# Nanobody swaps at an acidic loop of CyaY

A proline flanked by two aspartates marked the binding site on the iron donor protein CyaY from Myxococcia. Its loop ran between a helix and a strand, both carrying further acidic side chains. Nothing was measured in a lab: every structure and effect described here was computed.

Target sequence: MEEKVYRQLVDQAFARIDAAFEDADPDLAESALSQGTLTVTFNNRLRLIISPQTPVRQIWVAFRDRAWHLDHQADTGSWVDDRGQGVELYRLVEQLAHEQAGLQIRV

Starting nanobody: DVQLVESGGGVVQPGGSLRLSCVASGYTFTFNIMGWYRQAPGKEREKVAHISKRLKTEYADSAKGRFTISRDESKNTVYLQMNSLRPEDTAAYYCRAYAKSVRRDYWGQGTLVTVSS

The predicted pose of the binder on its target:
């Protein structure tokens, strides 16, 4: 994948996630995009960190002691973990927002 | 400077109605969430209702079915229509506005609602 195409796909994914928090009560969760990293801070002060990994053309997600390395799936437009755990980026964000803050969002 | 100014509070009999207004001024961004909170004497401040810029609403259980929040996007004004008022609705009512673009909350000075015979 060309770097320009990768950056466009990452920008689209991050904008999509950030927009999902536009209607969210900031007392429950707040997303912020800064210096290419997307951070979601929950009301329990835990942070979900979503960052690009350009050399490997992935999105990396970190939460507490867990991390996921996600590959783009061109046929679905999804980002799926590279270890076969079936974890998908947008569903992971929805799940963590619900589990950590009781927030029901749709990415 | 951002300012939120509430109006519409007053004294009303039980079963009566009031409409609160909150007008925001002094800014160039949009508010993602606007809402109403209240604080009765000796009690903690509590959410009453909020409305997003896409008009999605949430209500506290105490407000459901009696209160309606609405928003005029062109004027950055939020309203609270309060019907079937009860003495336990007596409180100072505060407007809140949140702007995600600057990650700031703004609060009004409050308007007093008194429900008594």
């Amino acid at each position: 994948m060309e770097e320009k195409v990768y950056r466009q796909l990452v920008d689209q994914a991050f904008a999509r996630i950030d927009a999902a928090f536009e209607d969210a009560d900031p007392d429950l969760a707040e997303s912020a995009l800064s210096q290419g990293t997307l951070t979601v801070t929950f009301n329990n002060r835990l942070r979900l960190i979503i960052s690009p990994q350009t050399p490997v053309r992935q999105i990396w997600v970190a939460f507490r002691d867990r991390a996921w390395h996600l590959d783009h799936q061109a046929d679905t437009g999804s980002w799926v973990d590279d270890r076969g755990q079936g974890v998908e980026l947008y569903r992971l964000v929805e799940q963590l927002a619900h589990e950590q803050a009781g927030l029901q969002i749709r990415v | 400077d951002v300012q939120l100014v509430e109006s519409g509070g007053g004294v009303v009999q039980p079963g009566g109605s009031l409409r609160l207004s909150c007008v925001a001024s002094g800014y160039t961004f949009t508010f993602n969430i606007m809402g109403w909170y209240r604080q009765a004497p000796g009690k903690e401040r509590e959410k009453v209702a909020h409305i997003s810029k896409r008009l999605k609403t949430e209500y506290a259980d105490s407000a459901k079915g009696r209160f309606t929040i609405s928003r005029d996007e062109s004027k950055n004004t939020v309203y609270l229509q309060m019907n079937s008022l009860r003495p336990e609705d007596t409180a100072a009512y505060y407007c809140r506005a949140y702007a995600k673009s600057v990650r700031r909350d703004y609060w009004g000075q409050g308007t007093l609602v008194t429900v008594s015979s």

Residues are numbered sequentially along each chain, not by an antibody scheme. The target's site comprised D18, F21 and E22 in the helix, D23, A24, D25, P26 and D27 in the loop, and E30, S31 and A32 in the strand. All other residues named below, including every swapped one, belong to the binder. Each step was made on the best design so far and compared with it.

## 1. R96->A and R103->A

The CDR3 swaps R96->A and R103->A were flagged as probably far looser than the starting design. R96 had formed salt bridges with the target's D25 and D27, while R103 lay against E30 and A32. With alanines, the binder could not be placed reliably. Removing positive charge from beside an acidic surface was a plausible cause, though neither swap was isolated. Both arginines stayed.

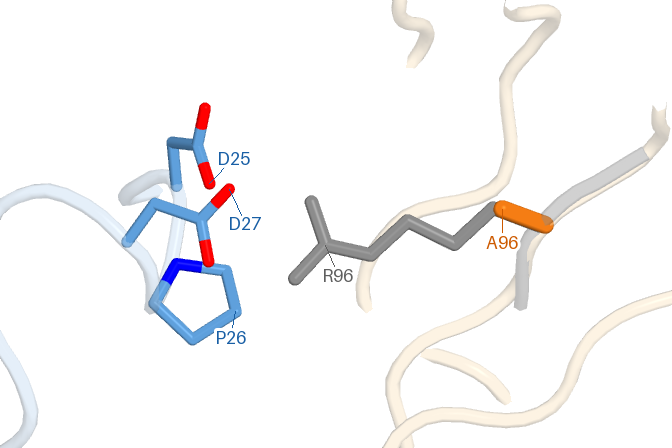
R96->A laid onto the earlier pose near D25, P26 and D27, with the old side chain gray, the new one orange and target residues blue. Dashes in these pictures mark polar contacts in a single prediction; a bond that most other predictions lack is treated as absent in the text.

## 2. N32->H

When N32->H was introduced in CDR1, the predicted complex was weaker. The asparagine had hydrogen-bonded to the backbone of the target's E22, whereas histidine only rested against that residue. K56 gained contact with D23, but K100 left F21 and E22, and R103 left E30. The small amide seemed better suited to reaching the backbone, and N32 was kept.

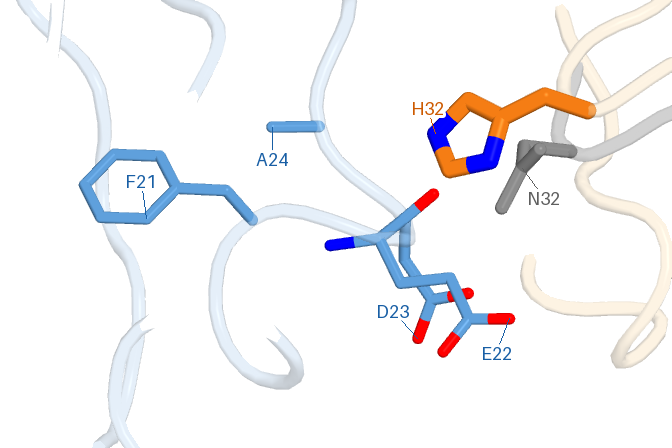
N32->H beside the target's F21, E22, D23 and A24.

## 3. R54->H, K100->H and R103->H

Together, R54->H in CDR2 and K100->H and R103->H in CDR3 gave an improved predicted affinity. Position 54 traded salt bridges with the target's E22 and D23 for a hydrogen bond to D23. Position 100 traded its D18 salt bridge for a hydrogen bond and close contact, keeping E22 but giving up F21 and S31. H103 hydrogen-bonded to E30 and still lay against A32.

Histidine is compact and can donate a hydrogen bond to a carboxylate without being charged, which may have suited these positions. No single swap could be credited, and all three were carried forward.

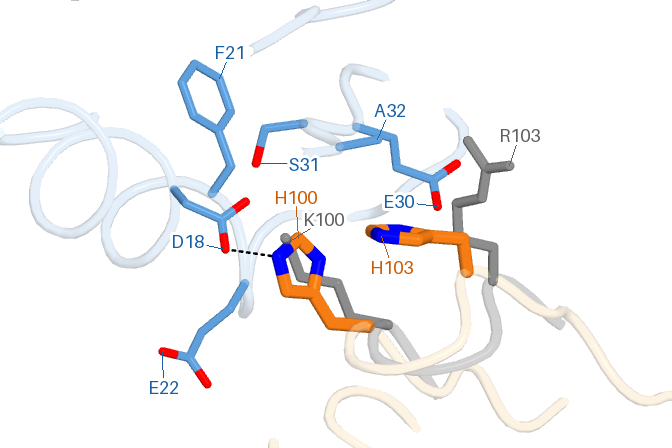
K100->H and R103->H with the target's D18, F21, E22, E30, S31 and A32.

## 4. Y98->E

The computed affinity of the Y98->E variant came out far behind the best design so far. This CDR3 tyrosine had rested on the target's P26 and E30 and hydrogen-bonded to E30. With glutamate, no dependable complex emerged. The swap removed a ring, a natural partner for proline, and probably set a negative charge against E30. It was dropped.

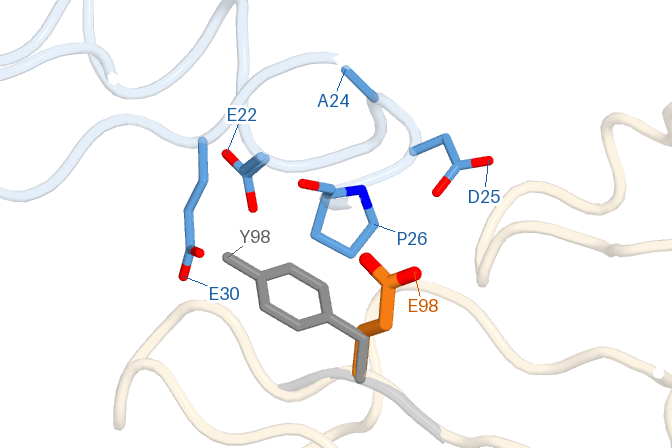
Y98->E laid onto the earlier pose near the target's D25, P26 and E30.

## 5. I33->R, S52->R and H100->T

With I33->R in CDR1, S52->R in CDR2 and H100->T in CDR3, the binder was expected to underperform the best design so far by a wide margin. I33 and S52 had both touched the target's D23, and H100 had engaged D18 and E22. The variant's position was uncertain. The arginines may have crowded the loop, or threonine may have fallen short of the helix. None was kept.

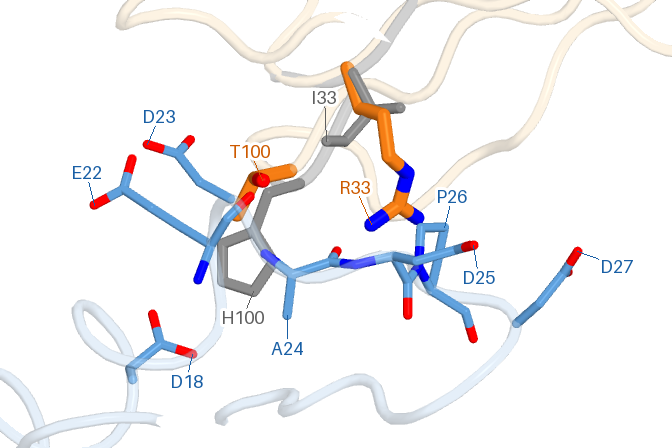
H100->T and I33->R laid onto the earlier pose near the target's D18, E22, D23 and D25.

## 6. S52->N

S52->N was flagged as probably indistinguishable from the best design so far. Serine had sat against the target's D23; asparagine only grazed it, and I33 picked up contact with D25. This CDR2 position appeared to tolerate another small polar residue without benefit, so serine stayed.

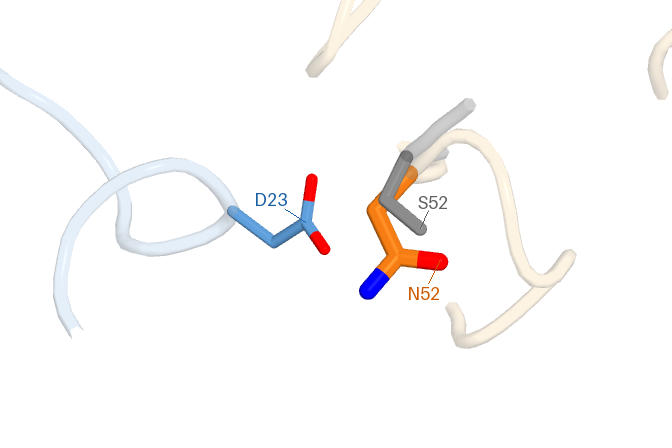
S52->N next to the target's D23.

## 7. S52->T and Y98->L

When S52->T and Y98->L were introduced, the modelled complex was weaker. T52 hardly reached the target's D23, and L98 kept P26 but lost E30, having no hydroxyl to offer it.

The interface also shifted. I33 met P26, and the framework's Y37 and K47 met D27. Meanwhile N32 lost its bond to the E22 backbone, R96 its bridge to D25, and H103 its bond to E30. The new contacts apparently did not cover the losses, and the pair was discarded.

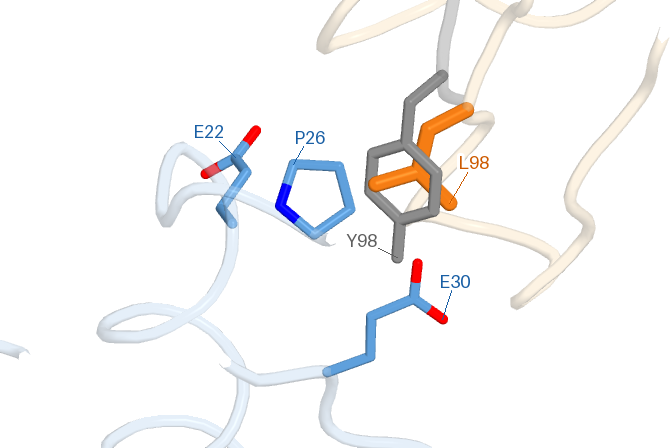
Y98->L with the target's E22, P26 and E30.

## 8. S52->P and Y98->E

Introduced together, S52->P and Y98->E left the predicted affinity severely compromised. No reliable arrangement was found to replace the serine's contact with the target's D23 or the tyrosine's hold on P26 and E30. Y98->E alone had done the same in step 4, so the proline's effect could not be read. Neither was kept.

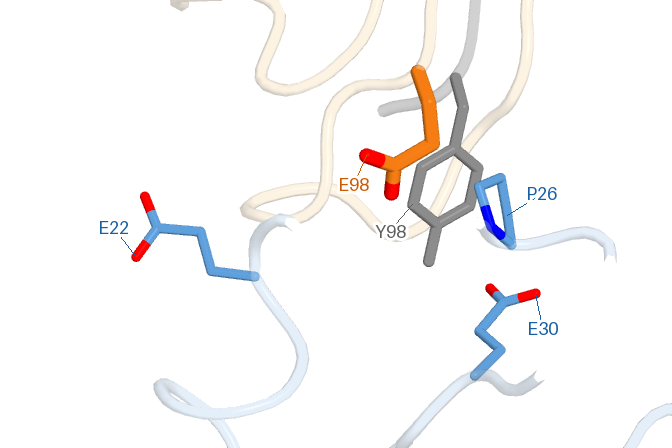
Y98->E near the target's E22, P26 and E30.

## 9. H50->Y and Y98->L

The H50->Y, Y98->L variant came out far behind in predicted affinity. H50, in CDR2, had lain against the target's D25, and Y98 against P26 and E30. The variant could not be positioned with confidence. A larger ring at 50 may have crowded D25, but the simultaneous loss of Y98 left that unresolved. Both swaps were dropped.

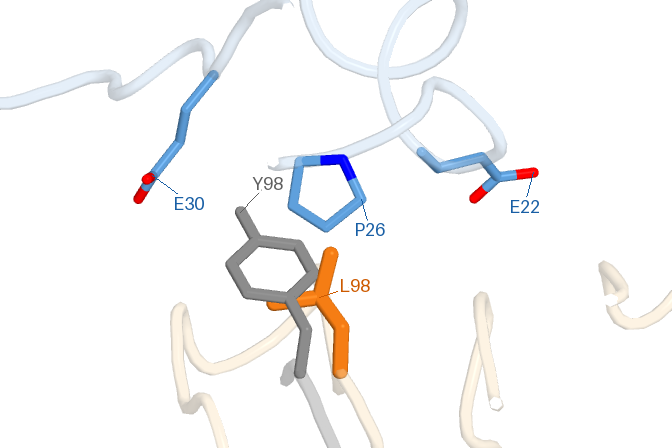
Y98->L near the target's E22, P26 and E30.

## 10. I33->L

With I33->L included, the binder was expected to outbind the best design so far. The CDR1 side chain's contact moved from the target's D23 to D25. N32 settled against D23, H100 against S31 and H103 against E30. Leucine matches isoleucine in size but branches farther from the backbone, which perhaps let the surrounding residues sit closer. The swap was carried forward.

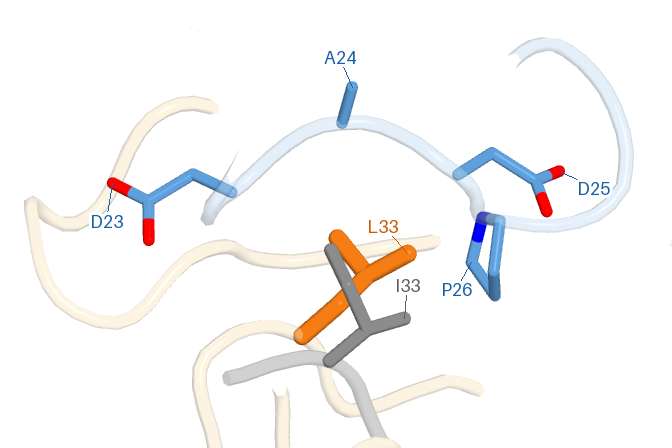
I33->L beside the target's D23, A24, D25 and P26.

## 11. H100->R and H103->R

H100->R and H103->R were flagged as probably much looser than the best design so far. Where the histidines had hydrogen-bonded to the target's D18 and E30, the arginines formed salt bridges, and both also bonded to S31. K53 and H54 gained contact with E22 and D23, respectively.

Those contacts alone did not explain the drop. N32, however, lost its close contact with E22 and D23 and its hydrogen bond to D23, suggesting that the long side chains displaced CDR1. The histidines stayed.

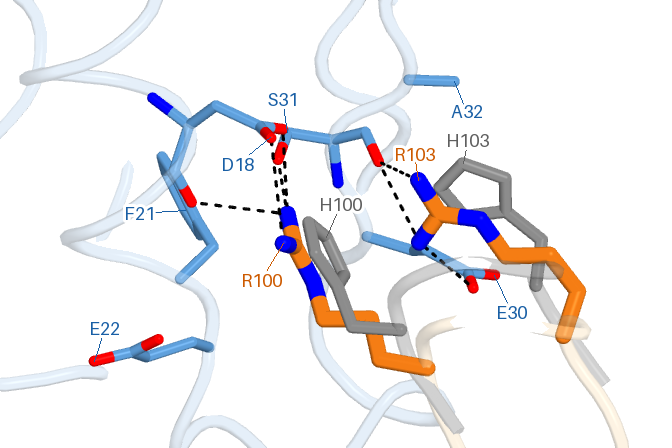
H100->R and H103->R with the target's D18, E22, E30, S31 and A32.

## 12. R96->L and H100->Y

When R96->L and H100->Y were introduced in CDR3, the predicted complex was much weaker. R96 had bridged the target's D25 and D27 and touched P26, while H100 had met D18, E22 and S31. The variant had no trustworthy placement. Leucine cannot pair with carboxylates, and tyrosine may have been too large beside the helix. Either could have been responsible, and neither was kept.

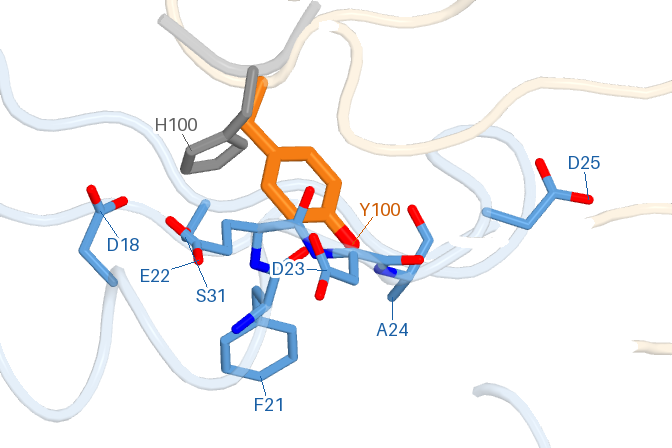
H100->Y laid onto the earlier pose near the target's D18, F21, E22 and S31.

## 13. K53->R and R104->K

With K53->R in CDR2 and R104->K in CDR3, predicted affinity was conserved. Lysine at 53 had formed a salt bridge with the target's E22, and arginine's broader charged group reached D23 too. Position 104 made no lasting target contact either way, and H100 lost touch with S31. The added bridge brought no evident gain, and the pair was not adopted.

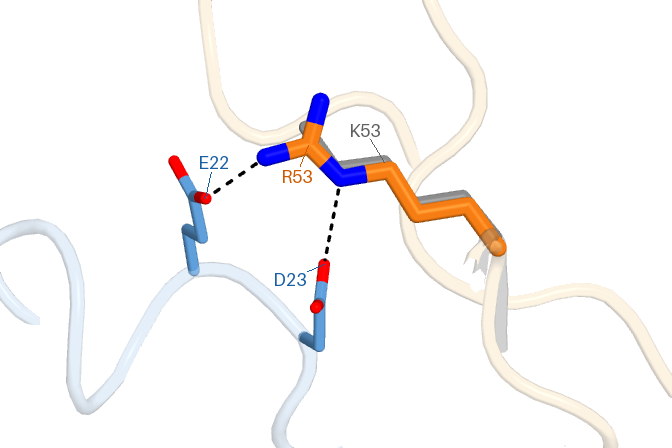
K53->R with the target's E22 and D23.

## 14. Y98->L

The computed affinity of the Y98->L variant came out far behind. The tyrosine's contacts with the target's P26 and E30 gave way to an unresolved complex. Tried alone, this swap suggested that a hydrophobic side chain was not enough here without the ring and hydroxyl. The milder drop in step 7 had come in a different sequence background. Y98 stayed.

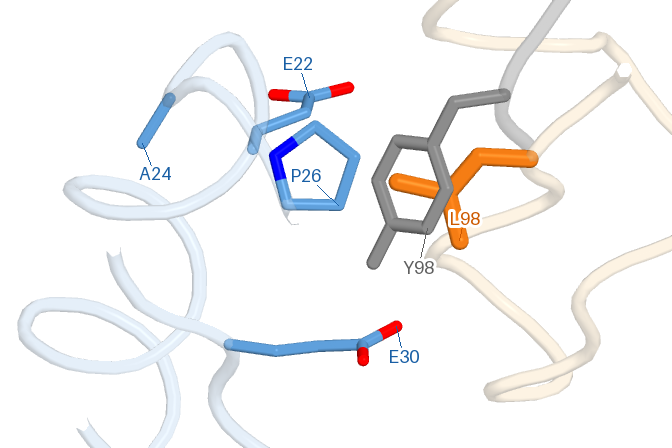
Y98->L near the target's E22, A24, P26 and E30.

## 15. K53->R and D105->F

With K53->R and the CDR3 swap D105->F, the binder was expected to underperform the best design so far. R53 bridged the target's E22 and D23. D105 had sat near the like-charged D27, whereas phenylalanine leaned on P26. Y37 gained a hydrogen bond to D27, but N32 and S52 lost close contact with D23, and H100 with S31. The bulky ring may have tilted the binder. The pair was dropped.

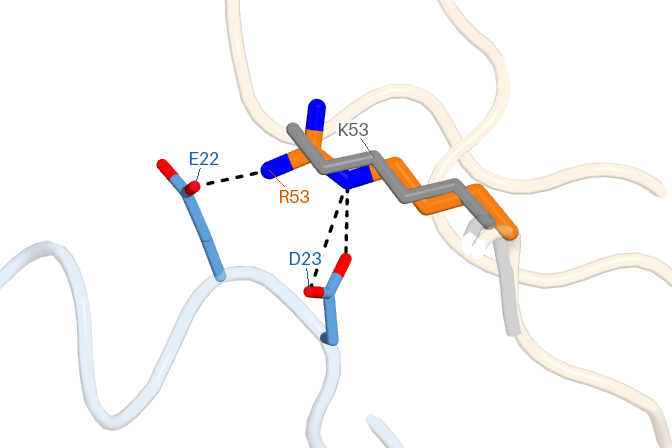
K53->R with the target's E22 and D23.

## 16. K53->R

K53->R alone was flagged as probably indistinguishable from the best design so far. Arginine again added a salt bridge with the target's D23 to the one with E22. Either positive residue seemed adequate, which pointed to D105->F as the cost in step 15. The best design so far was unchanged.

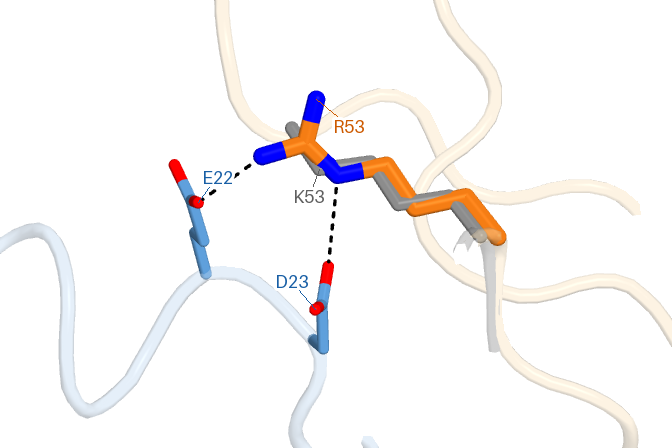
K53->R beside the target's E22 and D23.

## 17. K53->R and D105->S

When K53->R and D105->S were introduced, the predicted complex was tighter. R53 bridged the target's E22 and D23 and lay against D23. S105 only brushed P26, and the negative charge near D27 was gone. Since K53->R alone had been neutral, the gain most likely came from the serine, which relieved repulsion without phenylalanine's bulk. Both swaps were carried forward.

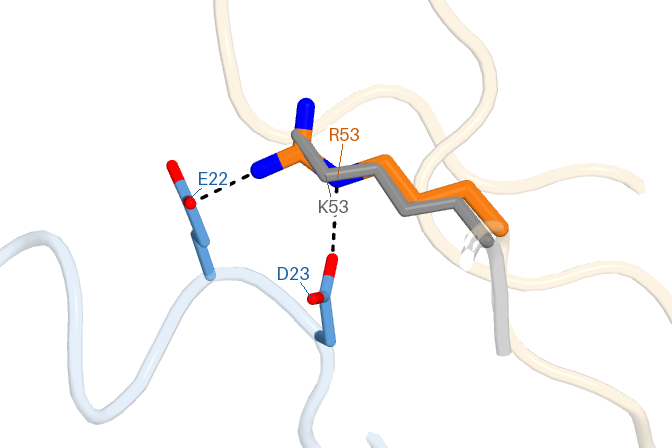
K53->R with the target's E22 and D23.

## 18. L33->V and Y98->F

Introduced together, L33->V and Y98->F compromised the predicted affinity. V33 touched the target's D23 and P26 instead of D25. F98 still rested on P26 and E30 but had no hydroxyl to bond with E30. Y37 and K47 gained polar contacts with D27, while R96 lost its bridge to D25, a shift resembling step 7. The swaps' effects could not be separated, and neither was kept.

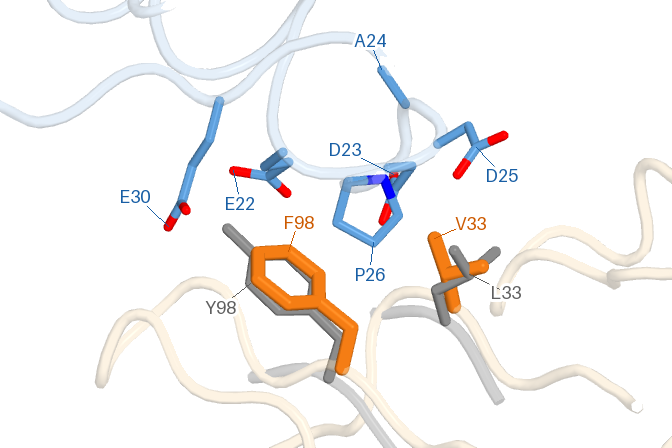
Y98->F and L33->V with the target's D23, D25, P26 and E30.

## The resulting design

The best design overall came from step 17 and carried I33->L, K53->R, R54->H, K100->H, R103->H and D105->S. It was predicted to bind far better than the starting nanobody, with a confidently modelled interface.

Final nanobody: DVQLVESGGGVVQPGGSLRLSCVASGYTFTFNLMGWYRQAPGKEREKVAHISRHLKTEYADSAKGRFTISRDESKNTVYLQMNSLRPEDTAAYYCRAYAHSVHRSYWGQGTLVTVSS

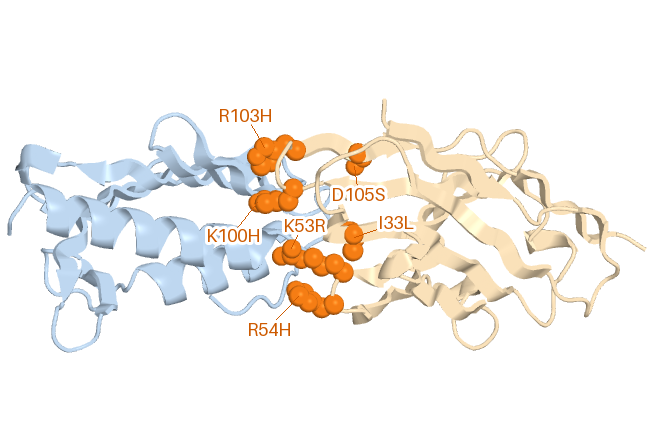
The final complex, with the target pale blue, the binder pale orange and side chains that differ from the start as orange spheres.

## What this target wants from a binder

The predictions favored a tyrosine at binder position 98, with its ring on the target's P26 and its hydroxyl toward E30. Every variant replacing it fared worse. They also favored positive charge at the acidic loop: R96 bridging D25 and D27, K47 at D25, and lysine or arginine at 53 facing E22. The evidence for R96 came only from combined swaps, and K47 was never varied.

Elsewhere, fit seemed to matter more than charge. The favored design had asparagine at 32 to reach the E22 backbone, leucine at 33 and histidine at 50 against D25, and a small polar residue at 52. Histidines at 100 and 103, facing D18 and E30, were preferred as a pair to arginines. Position 105 did best small and uncharged.

The predictions argued against acidic side chains facing D27 or E30, a bulky ring at 105, and adding salt bridges at the expense of the contacts made by N32.